Designing a minibinder for a Sel1 repeat protein

A tyrosine sits on a helix of the target, a Sel1 repeat family protein from Gammaproteobacteria, offering a ring for packing and a hydroxyl for hydrogen bonding. Around it lie leucines, threonines and charged side chains. What should a 65-residue minibinder set against such a surface? Every structure and binding outcome here is computed, and nothing has been measured.

Target sequence: MKITHTLSALALGSLLTMAMPASADYATGIAAYEAGDYQQALLAFEVDANNGHARAQERLGNMYRTGQGTRPDPVVAIKWLTLAYTNGLRSTLPTLETLRESITEAQLVEGEQMALSWLEDANRIVFADDDTDALYDAQGF

Starting binder: MTIEELKKEIEELIEKMKDIDPELAESQQKLYDEAVKEGNLEIKYLRLSFILYALRYDFKEKKKQ

Computed backbone of the complex, before any changes:
Amino acid sequence: MKITHTLSALALGSLLTMAMPASADYATGIAAYEAGDYQQALLAFEVDANNGHARAQERLGNMYRTGQGTRPDPVVAIKWLTLAYTNGLRSTLPTLETLRESITEAQLVEGEQMALSWLEDANRIVFADDDTDALYDAQGF
Amino acid sequence: MTIEELKKEIEELIEKMKDIDPELAESQQKLYDEAVKEGNLEIKYLRLSFILYALRYDFKEKKKQ
């Protein structure tokens, strides 16, 4: 009679799945930017930009436009500056208009299409999960 | 959405915004008038779409007040 069975068990590691990134916010991004740590500033602004924070979106768009912490990328700049505008930051409009004039039509369409896709994805999630029908309720005056 | 559907909804929302925030309605009207003049249909569609999303955002923010 033989055989010892050692279950090759996974180490009992019920680590809570903490898939959340390290916290970042607009103030953290500004502090990194002012310290000249542009890669950290990009990371912090990207978190807030994806949450719909228009000032973070403007910062991110301008950093891509000028190549701070990244190679210059006018397509990504158009995406984020357009989103900042649509998320209420109307003061981005002059910068956005100047950028539109300085790039090719193909670059403009690509960047604007990325912005539209972002908005459509965000609205799908919001409609699945909360009271966004409040926009329709506002018409009920 | 078609371009005509976008235009109809934008015009309705701008009219409603005139009663709430006429300065905002005027600024959106100016952007709308420029977008309607765009001859490239793909660019026109994109510009009208962003005006619509901005107006929807504005109404959502007014509701929070």

The binder's third helix supplies most of the starting contacts, while its second helix reaches target Tyr85. Each variant is made from the incumbent, the best design so far, and compared with it. Residues belong to the binder unless marked as the target's.

1. What happens when we change Arg56 to Thr in the third helix? Result: predicted binding is much weaker. Arg56 has no steady contact with the target, yet with threonine the binder cannot be placed reliably. The contacts do not explain the loss.

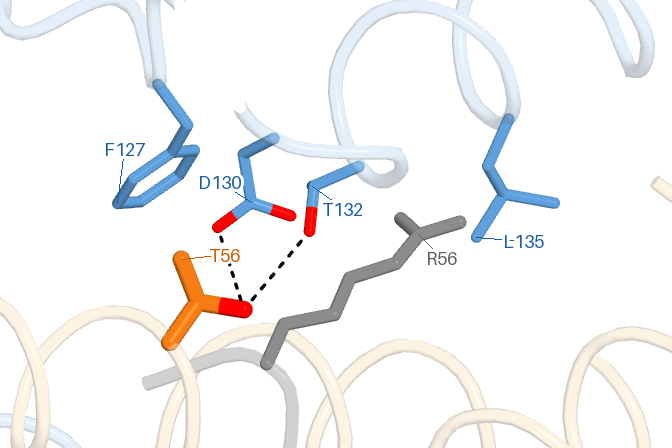
Arg56 to Thr, with the old side chain gray, the new one orange, and target Phe127, Asp130, Thr132 and Leu135 blue. Dashes in these pictures mark polar contacts in a single prediction; the text follows the consensus of the predictions, so the two can differ.

2. How about Leu46 to Pro in the third helix, with Lys63 to Glu in the tail? Result: the calculation strongly disfavors the pair. Leu46 rests against target Val109, Glu112, Gln113 and Leu116, of which proline keeps only Glu112 and Leu116. Nearby, Asn40 and Ile43 lose target Glu105, and Glu42 loses target Val109. Position 63 makes no steady contact either way, so proline, which lacks the backbone NH a helix uses, is the likelier cause.

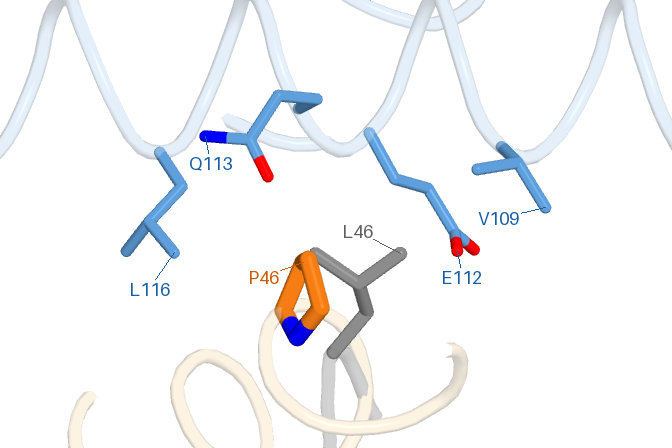
Leu46 to Pro beside target Val109, Glu112, Gln113 and Leu116.

3. Does ring size matter near the end of that helix, where we change Tyr57 to His? Result: predicted binding is stronger, and this variant becomes the incumbent. Both rings pack against target Asn87 and hydrogen-bond to its backbone, although histidine gives up the contact with target Gly88. A smaller polar ring may suit this edge of the site, but it makes no new contact that explains the gain.

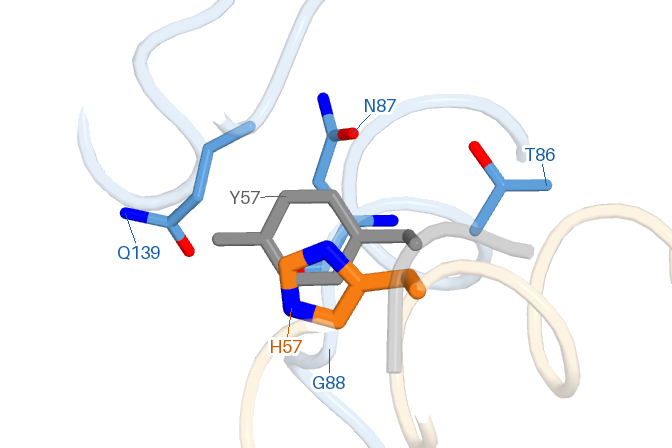
Tyr57 to His with target Thr86, Asn87 and Gly88.

4. Suppose we combine Leu46 to Pro and Ala54 to Asn with Lys63 to Glu and Lys64 to Glu in the tail? Result: the variant is heavily disfavored, and no dependable binding position emerges. In the incumbent, Leu46 meets target Leu116, Ala54 lies against target Tyr85, and Lys64 grazes target Asp137. Proline may distort the helix and asparagine may crowd the tyrosine, but the effects cannot be separated.

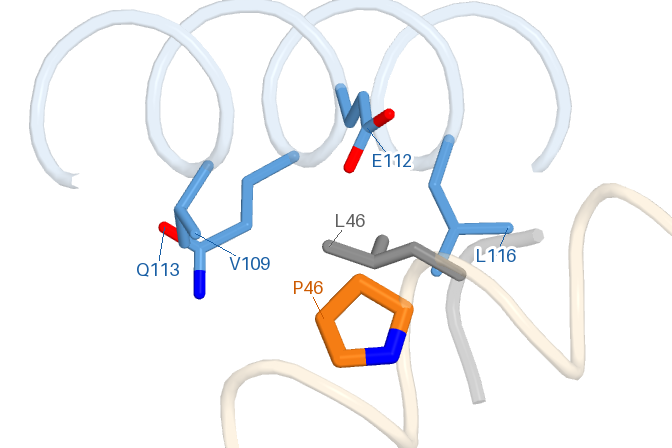
Leu46 to Pro facing target Val109, Glu112, Gln113 and Leu116.

5. What does Gln28 to Phe do in the second helix? Result: it makes predicted binding far weaker. Glutamine hydrogen-bonds to target Tyr85, which the phenylalanine side chain cannot do, and the binder's placement becomes uncertain. That bond may matter in the way this particular incumbent sits.

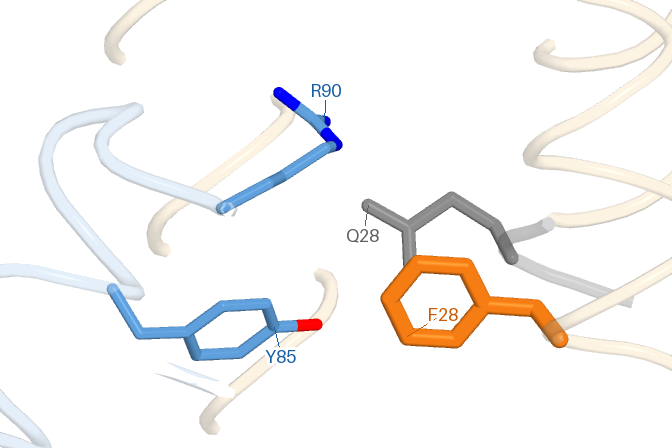
Gln28 to Phe, overlaid on the earlier pose, with target Tyr85 and Arg90.

6. What follows from Leu46 to Val, Ile51 to Val and Glu61 to Asp in the third helix, plus Lys64 to Glu? Result: the set is strongly disfavored, with no trustworthy complex. Leu46 covers target Glu112, Gln113 and Leu116, Ile51 brushes target Tyr85, and the other two touch little or nothing. Valine is shorter and a poorer helix former than leucine, making position 46 a plausible but unproven cause.

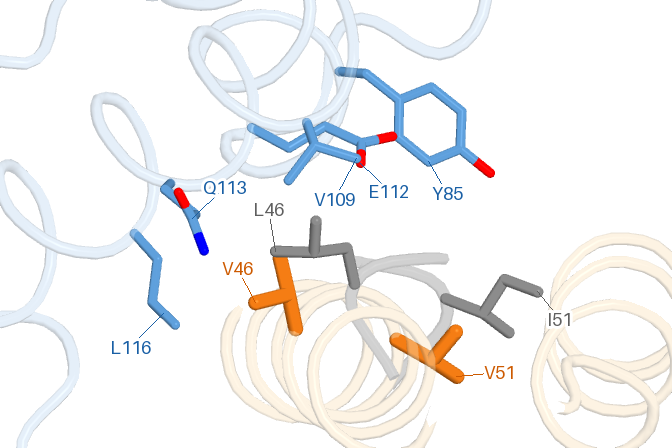
Leu46 to Val and Ile51 to Val with target Tyr85, Glu112, Gln113 and Leu116.

7. How do two adjacent replacements fare, Arg56 to Asn and His57 to Ile? Result: predicted binding weakens sharply, and the docking is unresolved. In this incumbent Arg56 packs against and hydrogen-bonds to target Tyr136, while His57 bonds to the backbone of target Asn87. Isoleucine's side chain cannot hydrogen-bond and asparagine has less reach than arginine, so either could contribute.

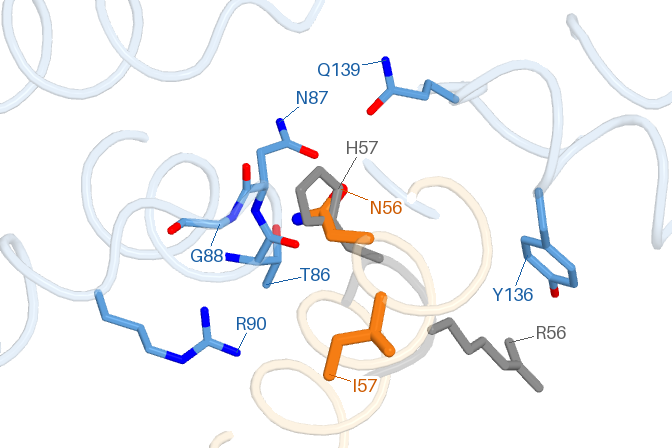
His57 to Ile and Arg56 to Asn, overlaid on the earlier pose, near target Asn87 and Tyr136.

8. And Leu46 to Pro, Ile51 to Ala, Arg56 to Glu and Lys60 to Leu, all along the third helix? Result: the calculation disfavors them by a wide margin and finds no convincing placement. The old side chains reach from target Leu116, through Leu46, to target Tyr136, through Arg56 and Lys60. Proline again accompanies a large loss, though it is never tested alone.

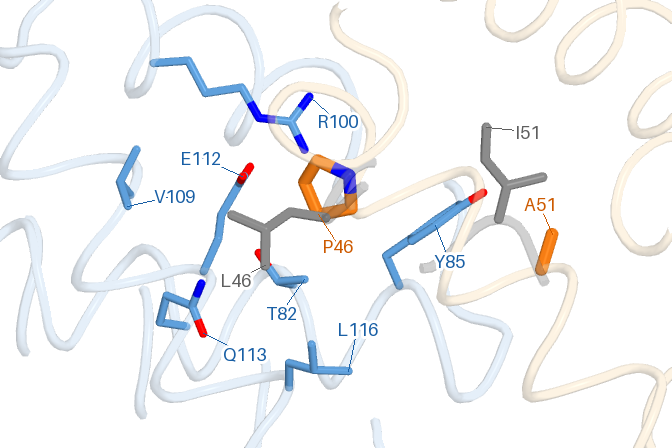
Leu46 to Pro and Ile51 to Ala, overlaid on the earlier pose, with target Tyr85, Glu112 and Leu116.

9. What would you expect from Glu34 to Lys in the second helix and Phe50 to Leu at the center of the interface? Result: the calculation favors the pair, and both are carried forward. Leucine keeps phenylalanine's contacts with target Thr82, Glu112, Ala115 and Leu116, but not Thr86 and Leu119. The binder shifts, so that Arg47 gains a salt bridge to target Glu105 and both Ser49 and Tyr53 reach target Leu116. Gln28 loses its bond to target Tyr85, and Glu42 leaves target Val109 and Gln113. The smaller leucine may let the helix settle differently, although Lys34, which has no steady contact, could act indirectly.

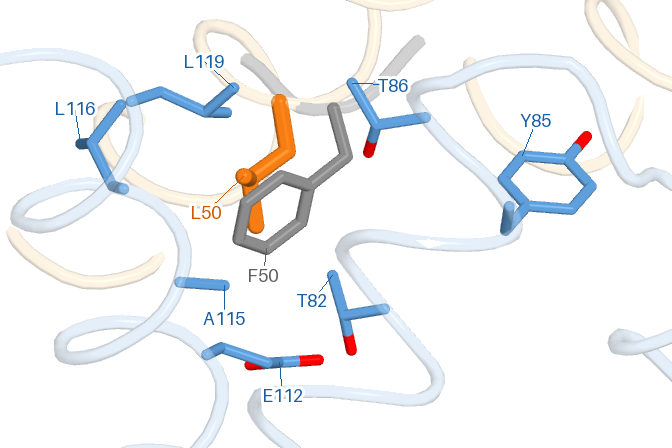
Phe50 to Leu among target Thr82, Thr86, Glu112, Ala115, Leu116 and Leu119.

10. Where do Ile43 to Ala, Leu46 to Phe, Leu50 to Asn and Lys60 to Ser take us? Result: to much weaker predicted binding and an undetermined arrangement. Ile43, Leu46 and Leu50 form a nonpolar stripe across target Val109, Ala115 and Leu116, while Lys60 only skims target Asp133. Shrinking the first, enlarging the second and making the third polar probably spoils the stripe's fit.

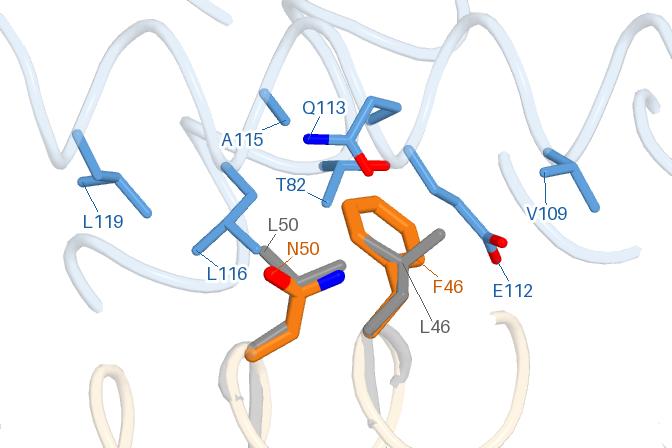
Leu50 to Asn and Leu46 to Phe, overlaid on the earlier pose, with target Glu112, Ala115 and Leu116.

11. How does this incumbent respond to Gln28 to Phe with Arg56 to Asn? Result: the pair is strongly disfavored, leaving the binder without a clear position. Gln28 now only grazes target Tyr85 and Arg90, and Arg56 has no steady partner, so lost contacts hardly account for the drop.

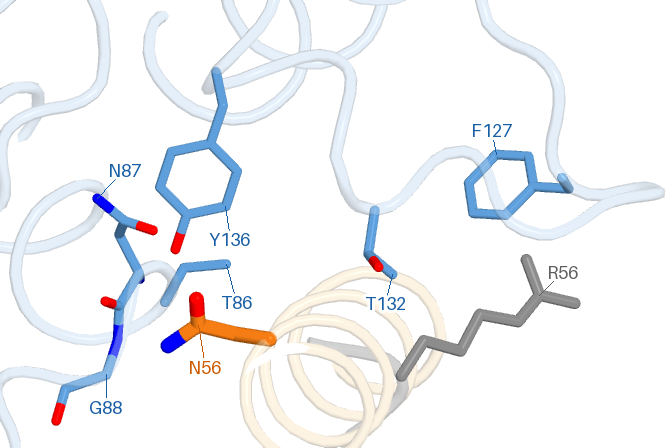
Arg56 to Asn, overlaid on the earlier pose, with target Asn87, Phe127 and Tyr136.

12. What of Ile43 to Ser, Leu46 to Lys and Tyr53 to Trp on the contact face, plus Lys64 to Ile? Result: predicted binding is far weaker. Serine scarcely reaches target Val109, where isoleucine packs. Lys46 touches target Val109 and Leu116 and hydrogen-bonds to target Gln113, but loses target Glu112. Tryptophan keeps target Leu119 while trading target Leu116 for Asn123, and position 64 stays out of contact. The new hydrogen bond may be poor compensation for thinner nonpolar packing.

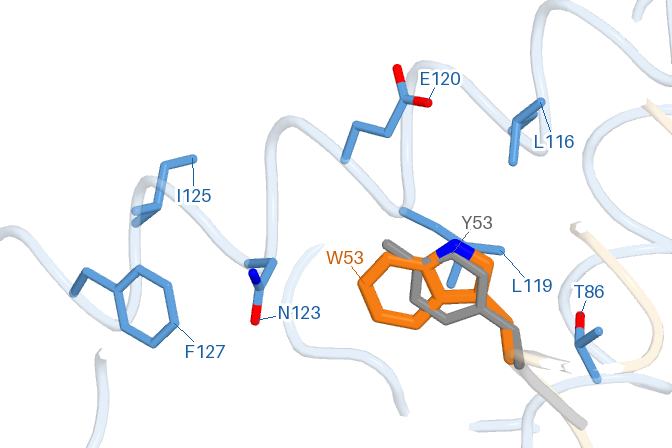
Tyr53 to Trp with target Leu116, Leu119 and Asn123.

13. What if Gln28 to Phe and Arg56 to Asn come with two loop replacements, Gly39 to Pro and Lys62 to Asp? Result: this variant is favored, and all four enter the incumbent. Phe28 packs against target Tyr85, which glutamine only brushes. The binder shifts, bringing Tyr53 onto target Thr86 and Ala54 onto target Tyr85. Positions 39, 56 and 62 have no steady contacts before or after, yet comparison with variant 11 shows that one or both loop replacements make the difference. Perhaps proline stiffens the turn leading into the third helix.

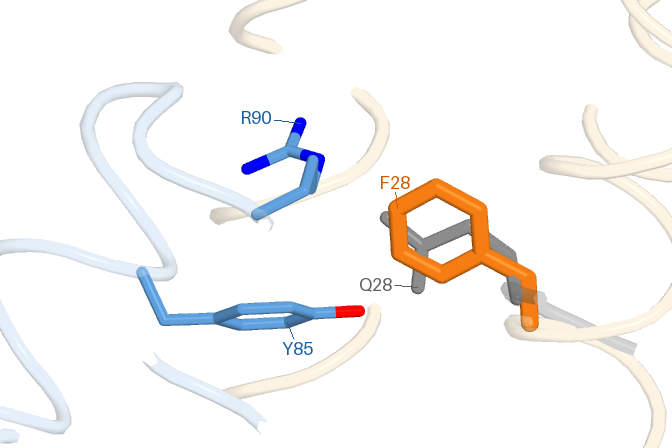
Gln28 to Phe beside target Tyr85 and Arg90.

14. Does Leu13 to Thr, over in the first helix, have any effect? Result: predicted binding becomes much weaker. Neither residue has a steady target contact, but Tyr53 loses target Thr86. A small polar side chain may loosen the binder's own core, with consequences at the interface.

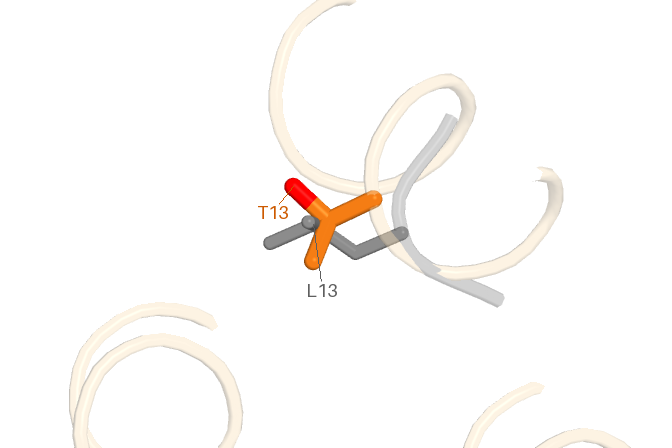
Leu13 to Thr, with no target residue near enough to draw.

15. How about Asp19 to Glu in the first helix and Ala35 to His in the second? Result: the calculation heavily disfavors them. Neither position engages the target before or after, and again Tyr53 parts from target Thr86. An indirect effect on helix packing is possible, but the contacts leave the cause open.

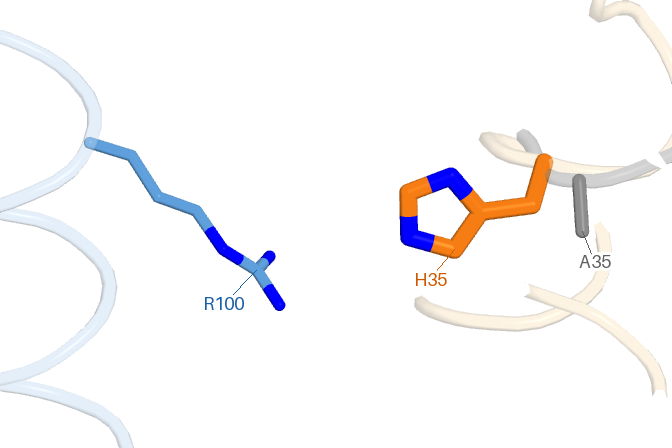
Ala35 to His with target Arg100.

16. What comes of Leu48 to Phe, Leu50 to Phe, Ala54 to Asn and Asp62 to Lys? Result: predicted binding falls steeply, with no reliable docking. Leu50 fits among target Thr82, Glu112, Ala115 and Leu116. Ala54 lies against target Tyr85 and Thr86, its backbone hydrogen-bonded to target Arg90, while positions 48 and 62 lack steady contacts. Added bulk may disturb this close approach, though no replacement is isolated.

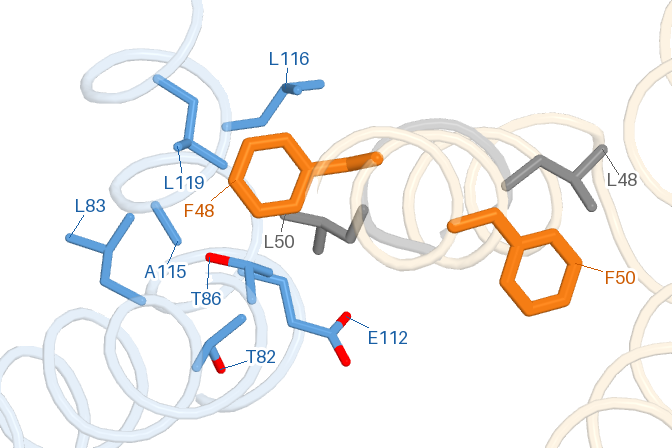
Leu48 to Phe and Leu50 to Phe, overlaid on the earlier pose, with target Thr82, Ala115 and Leu116.

17. Suppose shape and charge change together, with Phe28 to Ile, Arg47 to Glu, Tyr53 to Trp and Asp58 to Ala? Result: the variant is strongly disfavored. Arg47's salt bridges to target Glu105 and Glu112 give way to one with target Arg100, leaving Glu47 near the like charge of target Glu112. Ala58 loses the bridge to target Arg90, Ile28 hardly meets target Tyr85, and Trp53 leaves target Thr86 for Glu120 and Asn123. The shifted binder gains contacts, including a bridge from Asp21 to target Arg90, but Leu46 loses target Leu116 and Leu50 loses target Ala115. Gains at the rim apparently cannot offset these losses.

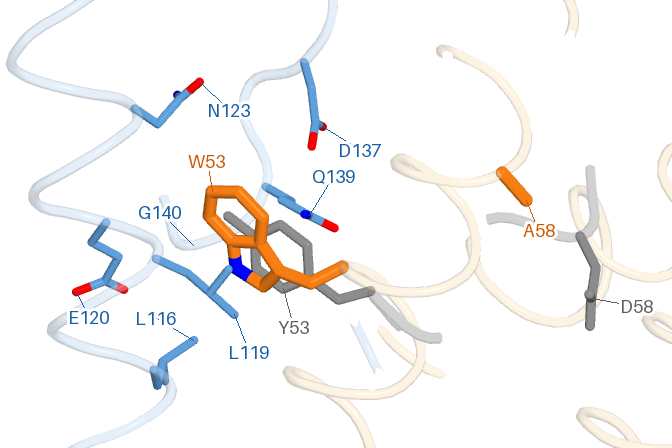
Tyr53 to Trp and Asp58 to Ala with target Leu116, Leu119, Glu120 and Asn123.

18. What does Ala35 to His do alone? Result: predicted binding is weaker, and the incumbent stays. Alanine has no steady target contact, while histidine just brushes target Arg100 as the binder shifts. The ring may fit awkwardly here, and the larger loss in variant 15 suggests that Asp19 to Glu adds a cost there.

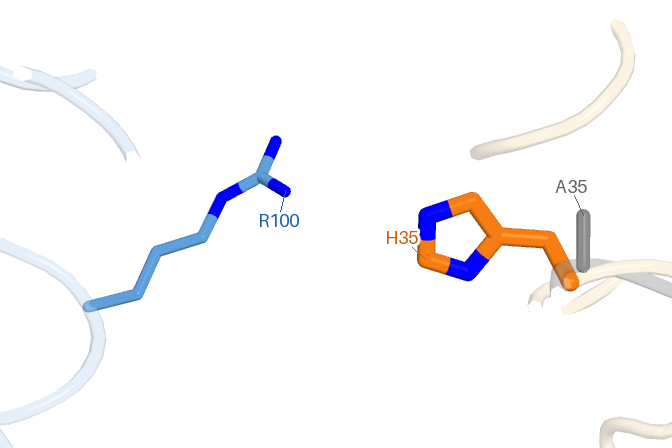
Ala35 to His near target Arg100, with the earlier binder overlaid on the new pose.

The best design is variant 13, with a confidently modelled interface and far stronger predicted binding than the start. It carries Gln28 to Phe, Glu34 to Lys, Gly39 to Pro, Phe50 to Leu, Arg56 to Asn, Tyr57 to His and Lys62 to Asp.

Final binder: MTIEELKKEIEELIEKMKDIDPELAESFQKLYDKAVKEPNLEIKYLRLSLILYALNHDFKEDKKQ

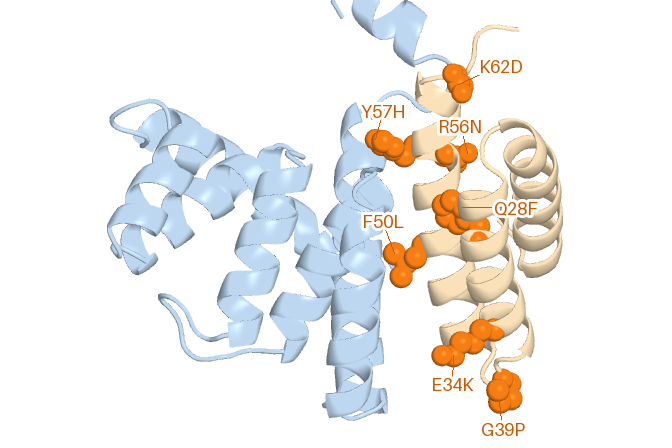
The final complex, with the target pale blue, the binder pale orange, and side chains that differ from the start as orange spheres.

So what does this target want? The predictions favor an unbroken helix that lays aliphatic Ile43, Leu46 and Leu50 across target Val109, Ala115 and Leu116, followed by aromatic Tyr53 on target Thr86, Leu116 and Leu119. Target Tyr85 is met by a small Ala54, by Leu31 and by Phe28, the last favored only alongside the loop replacements. Polar partners flank this core: Arg47 pairs with target Glu105 and Glu112, Asp58 with target Arg90, and His57 with the backbone of target Asn87.

The predictions disfavor variants that put proline in the contact helix, shorten its nonpolar side chains or make them polar, enlarge positions 53 or 54, or remove the matching charges. Those lessons come from combined replacements, so individual blame is uncertain. Single replacements also argue for keeping Leu13 and Ala35, which may support the interface through the binder's own fold.